# Mutants of a Minibinder Against Thioredoxin

The target is thioredoxin from Eubacteriales.

Target sequence: MIVQQLFESGMSFEVFAPNDHDVNMEKLLKIYEQIQLDEEFINKIKFIHKNIYILVFAELWCPDCIINLPAIKKISEVNPNITFRILPRDGYEQYMEPYKIGGKPKIPTCVIFNDKFEEIGAFIEYPKILRDIVNKGNQVEVIVAKRKYHKGEYVVDTIKEIFDLIMKAI

Starting binder sequence: SEDELLRQYRASEGGDPAERRRLLRQLREVEAENRRGFRIDMSDPNSPEGKAYQRSFAARQAAAQ

Predicted complex (target, then binder):
């Protein structure tokens, strides 16, 4: 199956983002380490018994990828039925065509598949809570939201958004 | 296997740096071989594969507008 073969061609997180004192990796790990999920939500994630596959298009130089990849890493560690692999955007843009926004291959693009490798949802660039504030907020609200986002304060919202996409489909 | 290398690399956290570098190199090579084995030609949008992939795009692009 073409989609499954594309997924299997991806990198593990460890190959994509080796722990080698890179500045971007240090920020990624800092954001990952500050994630706190309440026990009720952890149990909801663990209750997903079907295999879920997430194909991520990302680059380590991209701030949105550094901020949101910790969310993907966290949910897959909570539940081993949820796995992900990473492809760079460079050289793989042709596979991002269905997910372009305004004709642009935004990163991260996280395509979510069920156990038959049928697409059940996608998370693109940054969470909806931030997008809504950027689109509707006044200048002060937008500045504050962007600062919170870059500190990783919306990473749990990314986890919830991915969880919600999974739950709608199963 | 890749799964075994990944388990070994994760288990080696905080251990011998030389061993961790060796495991990471092996993991990189296995994953690079997976990518070299991948061949999908998207240059023909009218192929069954090209059409199937593009159908998801049409629905998503409309939602993104």
């Amino acid at each position: 199956m073409i989609v499954q073969q594309l997924f299997e061609s991806g990198m593990s997180f460890e190959v994509f983002a080796p722990n080698d004192h890179d500045v971007n990796m240090e920020k990624l790990l800092k954001i990952y380490e500050q994630i706190q999920l309440d026990e009720e939500f952890i149990n909801k994630i663990k209750f997903i018994h079907k295999n879920i596959y997430i194909l991520v298009f990302a680059e380590l130089w991209c701030p949105d990828c550094i901020i949101n990849l910790p969310a993907i890493k966290k949910i897959s560690e909570v539940n081993p039925n949820i796995t992900f692999r990473i492809l760079p955007r460079d050289g793989y843009e042709q596979y991002m065509e269905p997910y372009k926004i305004g004709g642009k291959p935004k990163i991260p693009t996280c395509v979510i598949f069920n156990d038959k490798f049928e697409e059940i949802g996608a998370f693109i660039e940054y969470p909806k809570i931030l997008r809504d504030i950027v689109n509707k907020g006044n200048q002060v609200e937008v500045i504050v939201a962007k600062r919170k986002y870059h500190k990783g304060e919306y990473v749990v919202d990314t986890i919830k958004e991915i969880f919600d996409l999974i739950m709608k489909a199963i | 296997s890749e799964d075994e290398l990944l388990r070994q690399y994760r288990a080696s956290e905080g251990g011998d740096p030389a061993e961790r570098r060796r495991l990471l190199r092996q993991l990189r090579e296995v994953e690079a071989e997976n990518r070299r084995g991948f061949r999908i030609d998207m240059s023909d949008p009218n192929s069954p594969e090209g059409k199937a992939y593009q159908r998801s795009f049409a629905a998503r692009q409309a939602a993104a507008q």

All structures and changes in binding described here are computed, and none has been checked by measurement.

## 1. E31F and F38W

The E31F/F38W mutant is predicted to bind more weakly than the starting design. Both mutations put larger aromatic side chains on the binder's second helix. Neither design docks reliably, so contacts cannot explain the difference. The starting design remains the baseline.

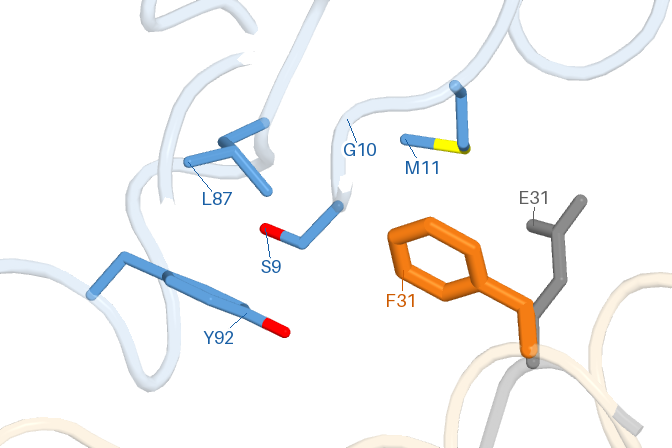
E31F is shown by target Ser9, Met11 and Tyr92, with the old side chain gray, the new one orange and target residues blue. In every panel, a dashed line is a polar contact in that particular model; a bond that most other predictions lack is treated as absent in the text.

## 2. E2R and E13K

After E2R and E13K, the binder is expected to show a large gain in affinity. A well-defined complex now forms, with binder Arg2 resting against target Arg85 despite their like charges. The binder's loop residue Lys13 makes no lasting contact. The more positive overall charge may suit the target's acidic residues, but neither mutation is tested alone. This mutant becomes the baseline.

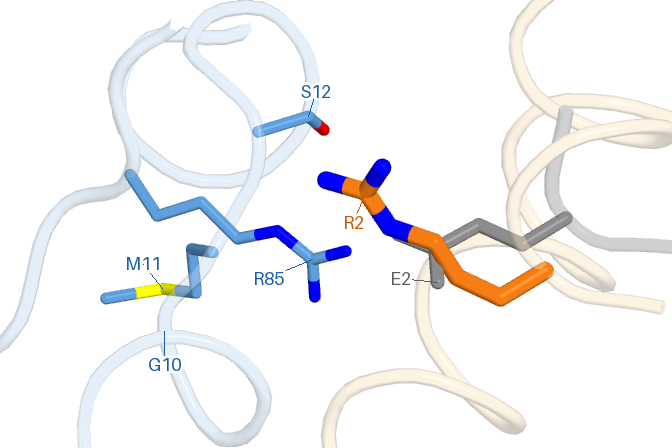
E2R is shown with target Ser12 and Arg85.

## 3. L6P and R39M

L6P with R39M is predicted to weaken binding sharply. In the baseline, binder Leu6 lies against target Ser12, and binder Arg39 grazes target Gly91 and Tyr92. The mutant has no reliable placement. Proline lacks a backbone amide hydrogen and may distort the binder's first helix. Neither mutation is kept.

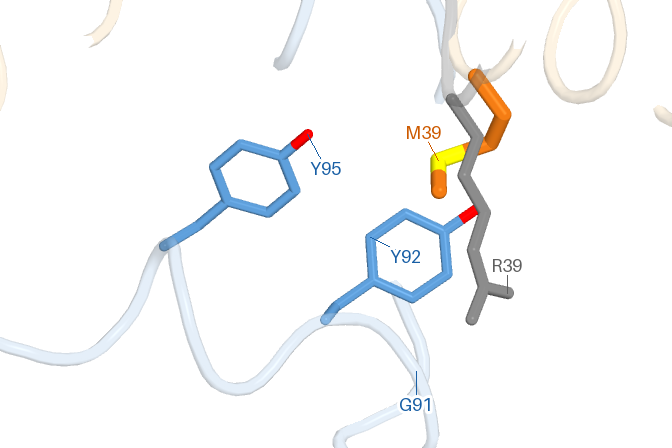
R39M is shown with target Gly91, Tyr92 and Tyr95.

## 4. Y9S, F38E, Y53W and R60V

The Y9S/F38E/Y53W/R60V mutant is expected to bind far more weakly than the baseline. Binder Tyr9 originally meets target Glu14, and binder Phe38 covers target Gln5, Leu6, Ser9 and Tyr95. Binder Tyr53 contacts target Ile2, Leu6 and Tyr95, while binder Arg60 forms a salt bridge with target Glu119. The mutant no longer docks clearly and is dropped. Placing a charge on the largely nonpolar patch under Phe38 is one plausible cause among several.

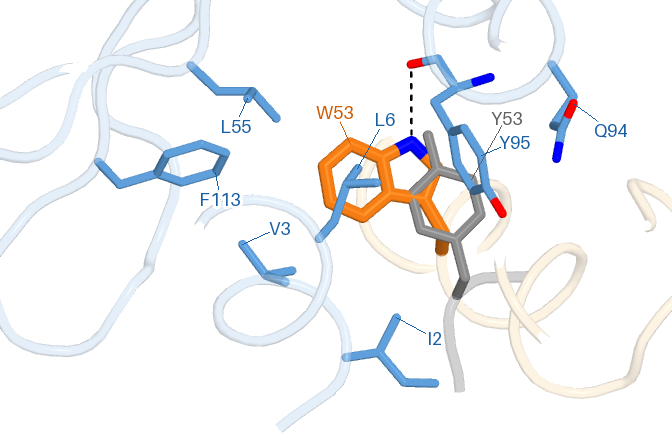
Y53W is shown with target Ile2, Leu6 and Tyr95.

## 5. M42Q and Q54M

After M42Q and Q54M, predicted affinity is about level with the baseline. Binder Met42 lies on target Tyr95, whereas Gln42 meets target Ile2 and hydrogen-bonds to Tyr95 through its own backbone. Binder position 54 goes from no stable contact to brushing target Pro98. These small exchanges appear to balance, and the baseline stands.

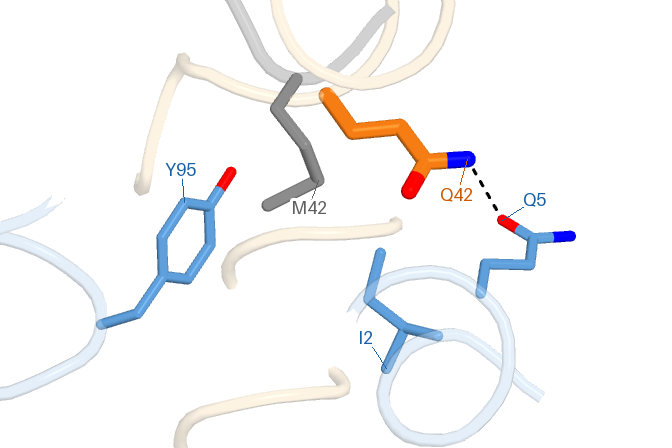
M42Q is shown with target Ile2, Gln5 and Tyr95.

## 6. R2A, E31Q, N34E and R60A

Together, R2A, E31Q, N34E and R60A are predicted to weaken binding greatly. In the baseline, binder Glu31 nestles against target Met11, Ser12 and Val15, hydrogen-bonding to both the backbone and side chain of Ser12. Glutamine may accept these bonds less well. The alanines remove the arginines that meet target Arg85 and Glu119, and binder Glu34 introduces an acid where asparagine skims target Glu8. The mutant has no dependable binding mode and is discarded.

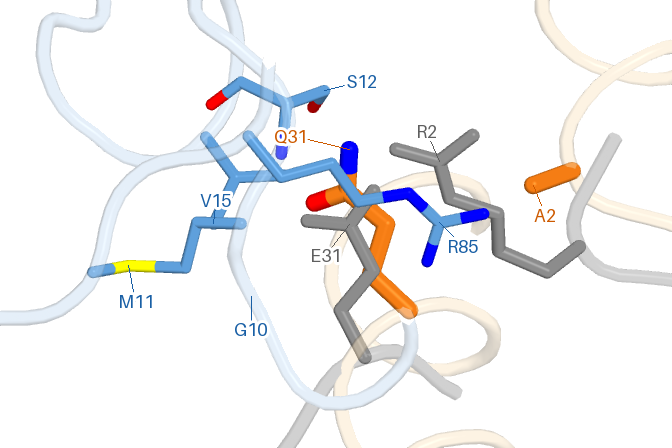
E31Q and R2A are overlaid on the baseline pose by target Met11, Ser12, Val15 and Arg85.

## 7. M42W and E49G

The M42W/E49G mutant is predicted to bind more strongly than the baseline. Binder position 42 trades packing on target Tyr95 for a light touch on Gln94, and binder position 49 loses its marginal contact with target Ile2. The benefit may instead come from a shift of the whole binder. Its Arg35, Phe38 and Arg39 gain backbone-mediated hydrogen bonds to target Tyr92, Tyr95 and Asp90, respectively, although its Phe57 leaves target Pro98. This mutant becomes the baseline.

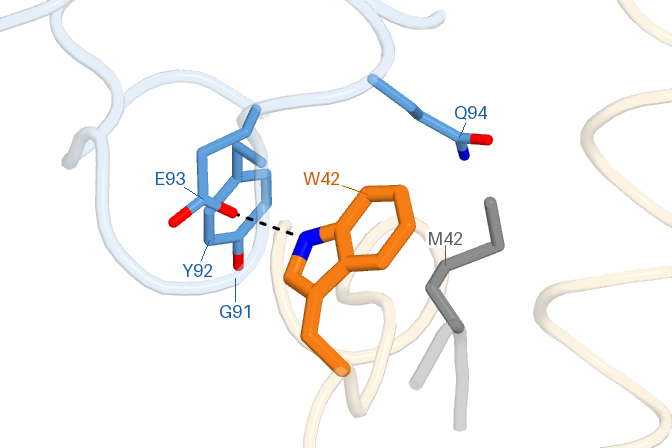
M42W is shown with target Gly91, Tyr92 and Gln94, the old binder overlaid on the new pose.

## 8. L24R and D41Y

After L24R and D41Y, the binder is expected to lose affinity. Binder Leu24 only skims target Glu14 and Val15, whereas Arg24 hydrogen-bonds to target Asn19 and the backbone of Glu14, Ala17 and Pro18. Binder position 41 has no persistent contact before or after. The binder moves, bringing its Arg28 to target Asn19 and its Trp42 to target Ile2, but losing the hydrogen bonds to target Asp90, Tyr92 and Tyr95. That loss may outweigh the gains, and the baseline is retained.

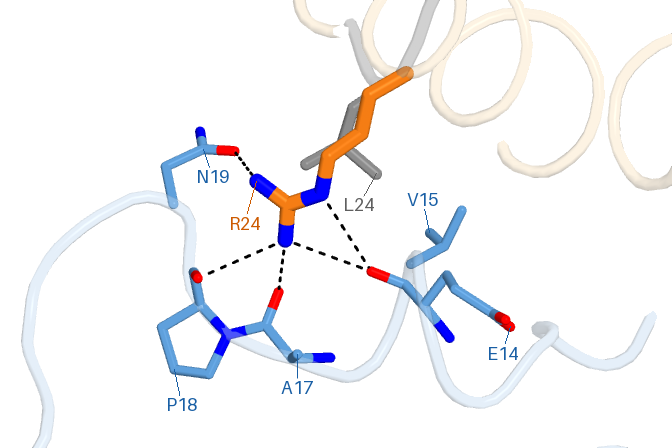
L24R is shown with target Glu14, Ala17, Pro18 and Asn19.

## 9. L24R and W42M

L24R with W42M is predicted to weaken binding substantially. Binder Arg24 again reaches the backbone of target Glu14 and Ala17, but only packs against Asn19. Binder position 42 moves from target Gln94 to Ile2, and binder Phe57 meets target Glu97. The bonds to target Asp90, Tyr92 and Tyr95 again disappear, perhaps with less compensation. The mutant is not kept.

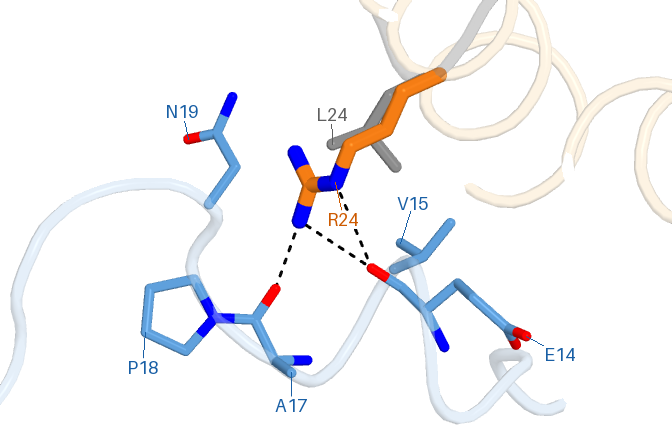
L24R is shown with target Glu14, Ala17 and Asn19.

## 10. R36Y and Q54T

The R36Y/Q54T mutant is expected to bind much more weakly than the baseline. Binder Arg36 and Gln54 make only glancing contacts, with target Tyr92 and Gln94 respectively, yet the mutant has no credible docked position. Those contacts do not explain so large an effect. The baseline is unchanged.

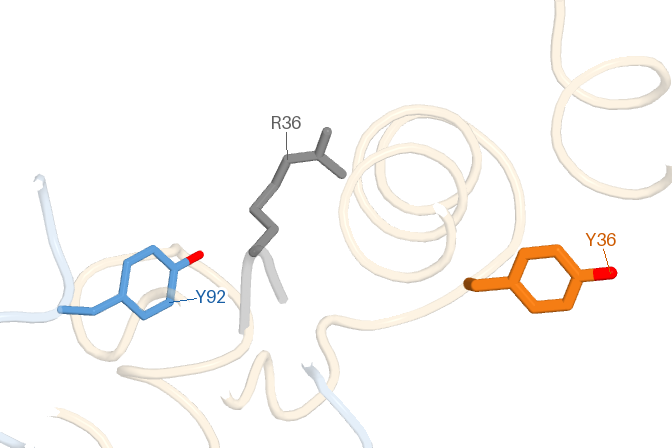
R36Y is overlaid on the baseline pose beside target Tyr92.

## 11. D3N and R10Y

After D3N and R10Y, the binder shows a predicted loss in affinity. The salt bridge from binder Asp3 to target Arg85 dwindles to a faint contact, and the one from binder Arg10 to target Glu14 becomes a tyrosine hydrogen bond. Binder Arg2 gains bonds to the backbone of target Glu8 and Gly10, but these apparently do not replace the charge pairs. Both mutations are dropped.

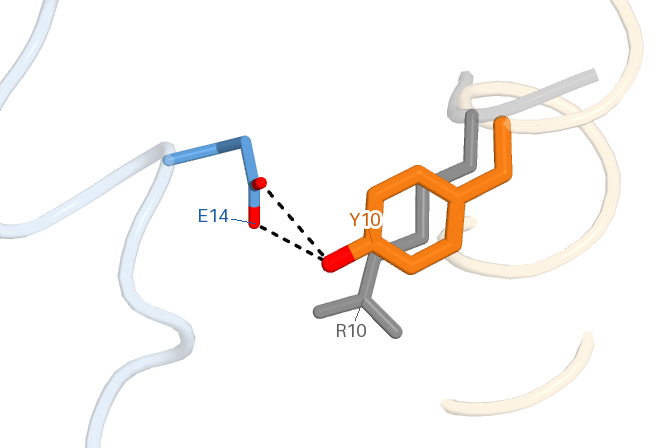
R10Y is shown with target Glu14.

## 12. E31I and Q61M

E31I with Q61M is predicted to weaken binding severely. Isoleucine cannot reproduce the hydrogen bonds from binder Glu31 to target Ser12, and the mutant no longer settles on the target. Binder Gln61 has no steady contact in the baseline, so position 31 is the likelier cause. The baseline stands.

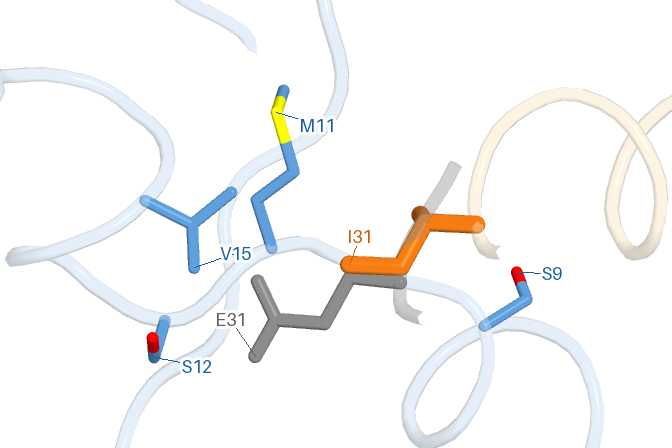
E31I is shown with target Met11, Ser12 and Val15.

## 13. R2I, R10H, E31F and R35Q

The R2I/R10H/E31F/R35Q mutant is predicted to bind far more weakly than the baseline. It replaces the binder residues that meet target Arg85, Glu14 and Ser12. It also shortens binder Arg35, which stretches across target Ser9, Met11, Leu87 and Tyr92. No reliable complex remains, and the loss cannot be assigned to one mutation. None is kept.

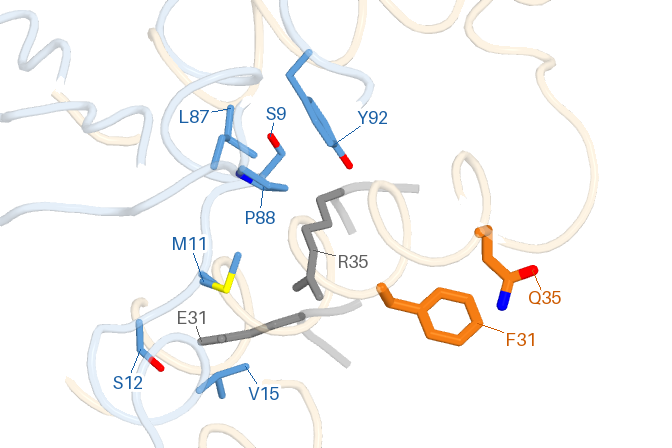
E31F and R35Q are overlaid on the baseline pose by target Met11, Ser12, Leu87 and Tyr92.

## 14. R28S and F38Y

After R28S and F38Y, the binder is expected to roughly match the baseline in affinity. Binder Ser28 touches target Val15, as the arginine does. Binder Tyr38 no longer packs on target Tyr95, but keeps its backbone bond there and still covers target Gln5, Leu6 and Ser9. Preserving the ring probably preserves most of the fit. The baseline is retained.

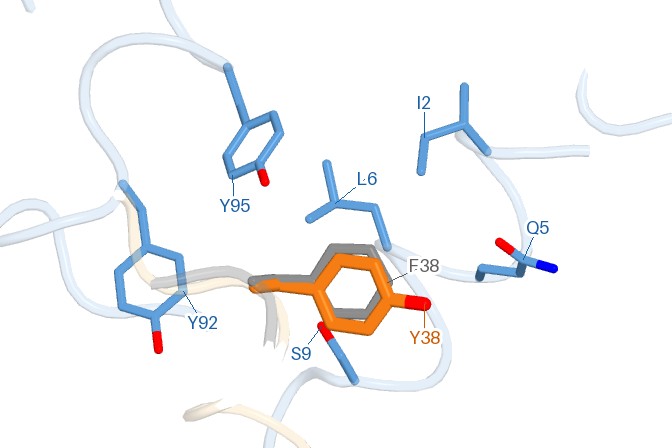
F38Y is shown with target Gln5, Leu6, Ser9 and Tyr95.

## 15. L24R, D41Y, W42M and G49E

Combining L24R, D41Y, W42M and G49E is predicted to improve binding. Binder Arg24 replaces the light leucine contact with hydrogen bonds to target Asn19 and the backbone of Glu14, Ala17 and Pro18. Binder Tyr41 now brushes target Gln5, binder Met42 meets target Ile2, and binder Glu49 makes no stable contact. As the binder shifts, its Arg28 bonds to target Val15, Ala17 and Asn19, while its backbone bonds to target Tyr92 and Tyr95 and the packing on Leu87 are lost.

This mutant differs from mutant 8 only in restoring the binder's Met42 and Glu49, so the value of Arg24 and Tyr41 appears to depend on context. Glu49 may stabilize the third helix better than glycine, though it is not tested alone. This mutant becomes the baseline.

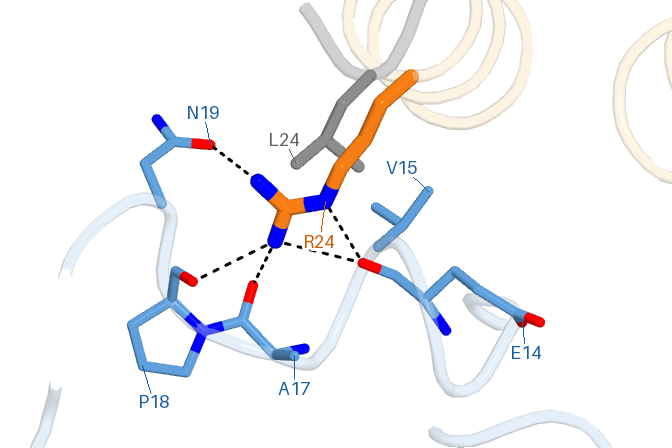
L24R is shown with target Glu14, Val15, Ala17, Pro18 and Asn19.

## 16. F57W and A58L

The F57W/A58L mutant is expected to bind more strongly than the baseline. Binder Trp57 keeps the phenylalanine's packing on target Met1, Gln4 and Gln5 and adds a hydrogen bond to Glu8, which its indole NH can donate. Binder position 58 stays out of steady contact, making Trp57 the likelier contributor. The gain comes although binder Arg28 loses its bonds to the target backbone and binder Arg60 its salt bridge with target Glu8. Both mutations are kept.

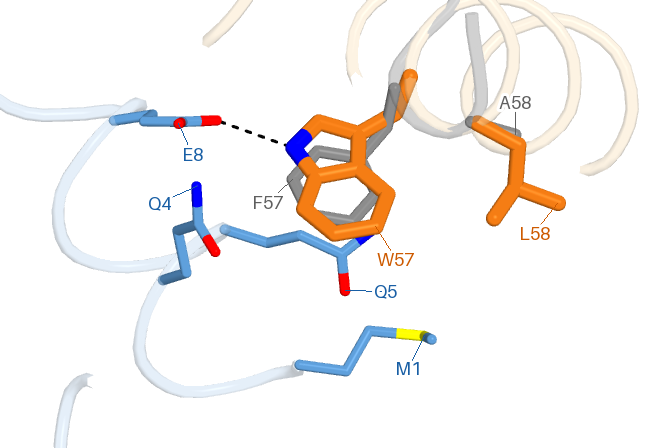
F57W and A58L are shown with target Met1, Gln4, Gln5 and Glu8.

## What the predictions favor

Mutant 16 is the best design, with a confidently modelled interface and far stronger predicted binding than the start. It carries E2R, E13K, L24R, D41Y, F57W and A58L.

Final binder sequence: SRDELLRQYRASKGGDPAERRRLRRQLREVEAENRRGFRIYMSDPNSPEGKAYQRSWLARQAAAQ

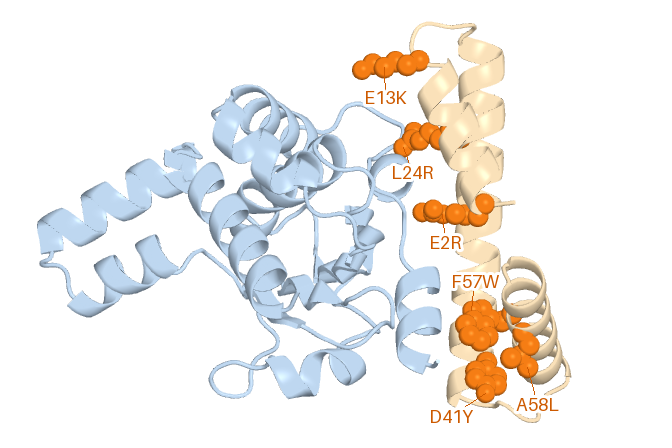
The final complex is shown with the target pale blue, the binder pale orange and side chains that differ from the start as orange spheres.

The predictions favor aromatic side chains against the target's N-terminal region: phenylalanine or tyrosine at binder position 38, over target Gln5, Leu6 and Ser9, and tryptophan at binder position 57, where it can also bond to target Glu8. Further along, they favor binder Glu31 as a hydrogen-bond acceptor for target Ser12 and binder Arg10 as a charge partner for target Glu14. Binder Arg2, Leu6, Tyr9 and Arg35 add packing on target Arg85, Ser12, Glu14 and Tyr92, respectively. Binder Arg24 suits the backbone carbonyls around target Ala17, but the predicted gain appears only alongside binder Tyr41, Met42 and Glu49.

The predictions disfavor mutants that replace binder Glu31, remove the first helix's salt bridges, put proline in that helix or place an acid at binder position 38. Because these mutations all come in groups, their individual roles remain inferences.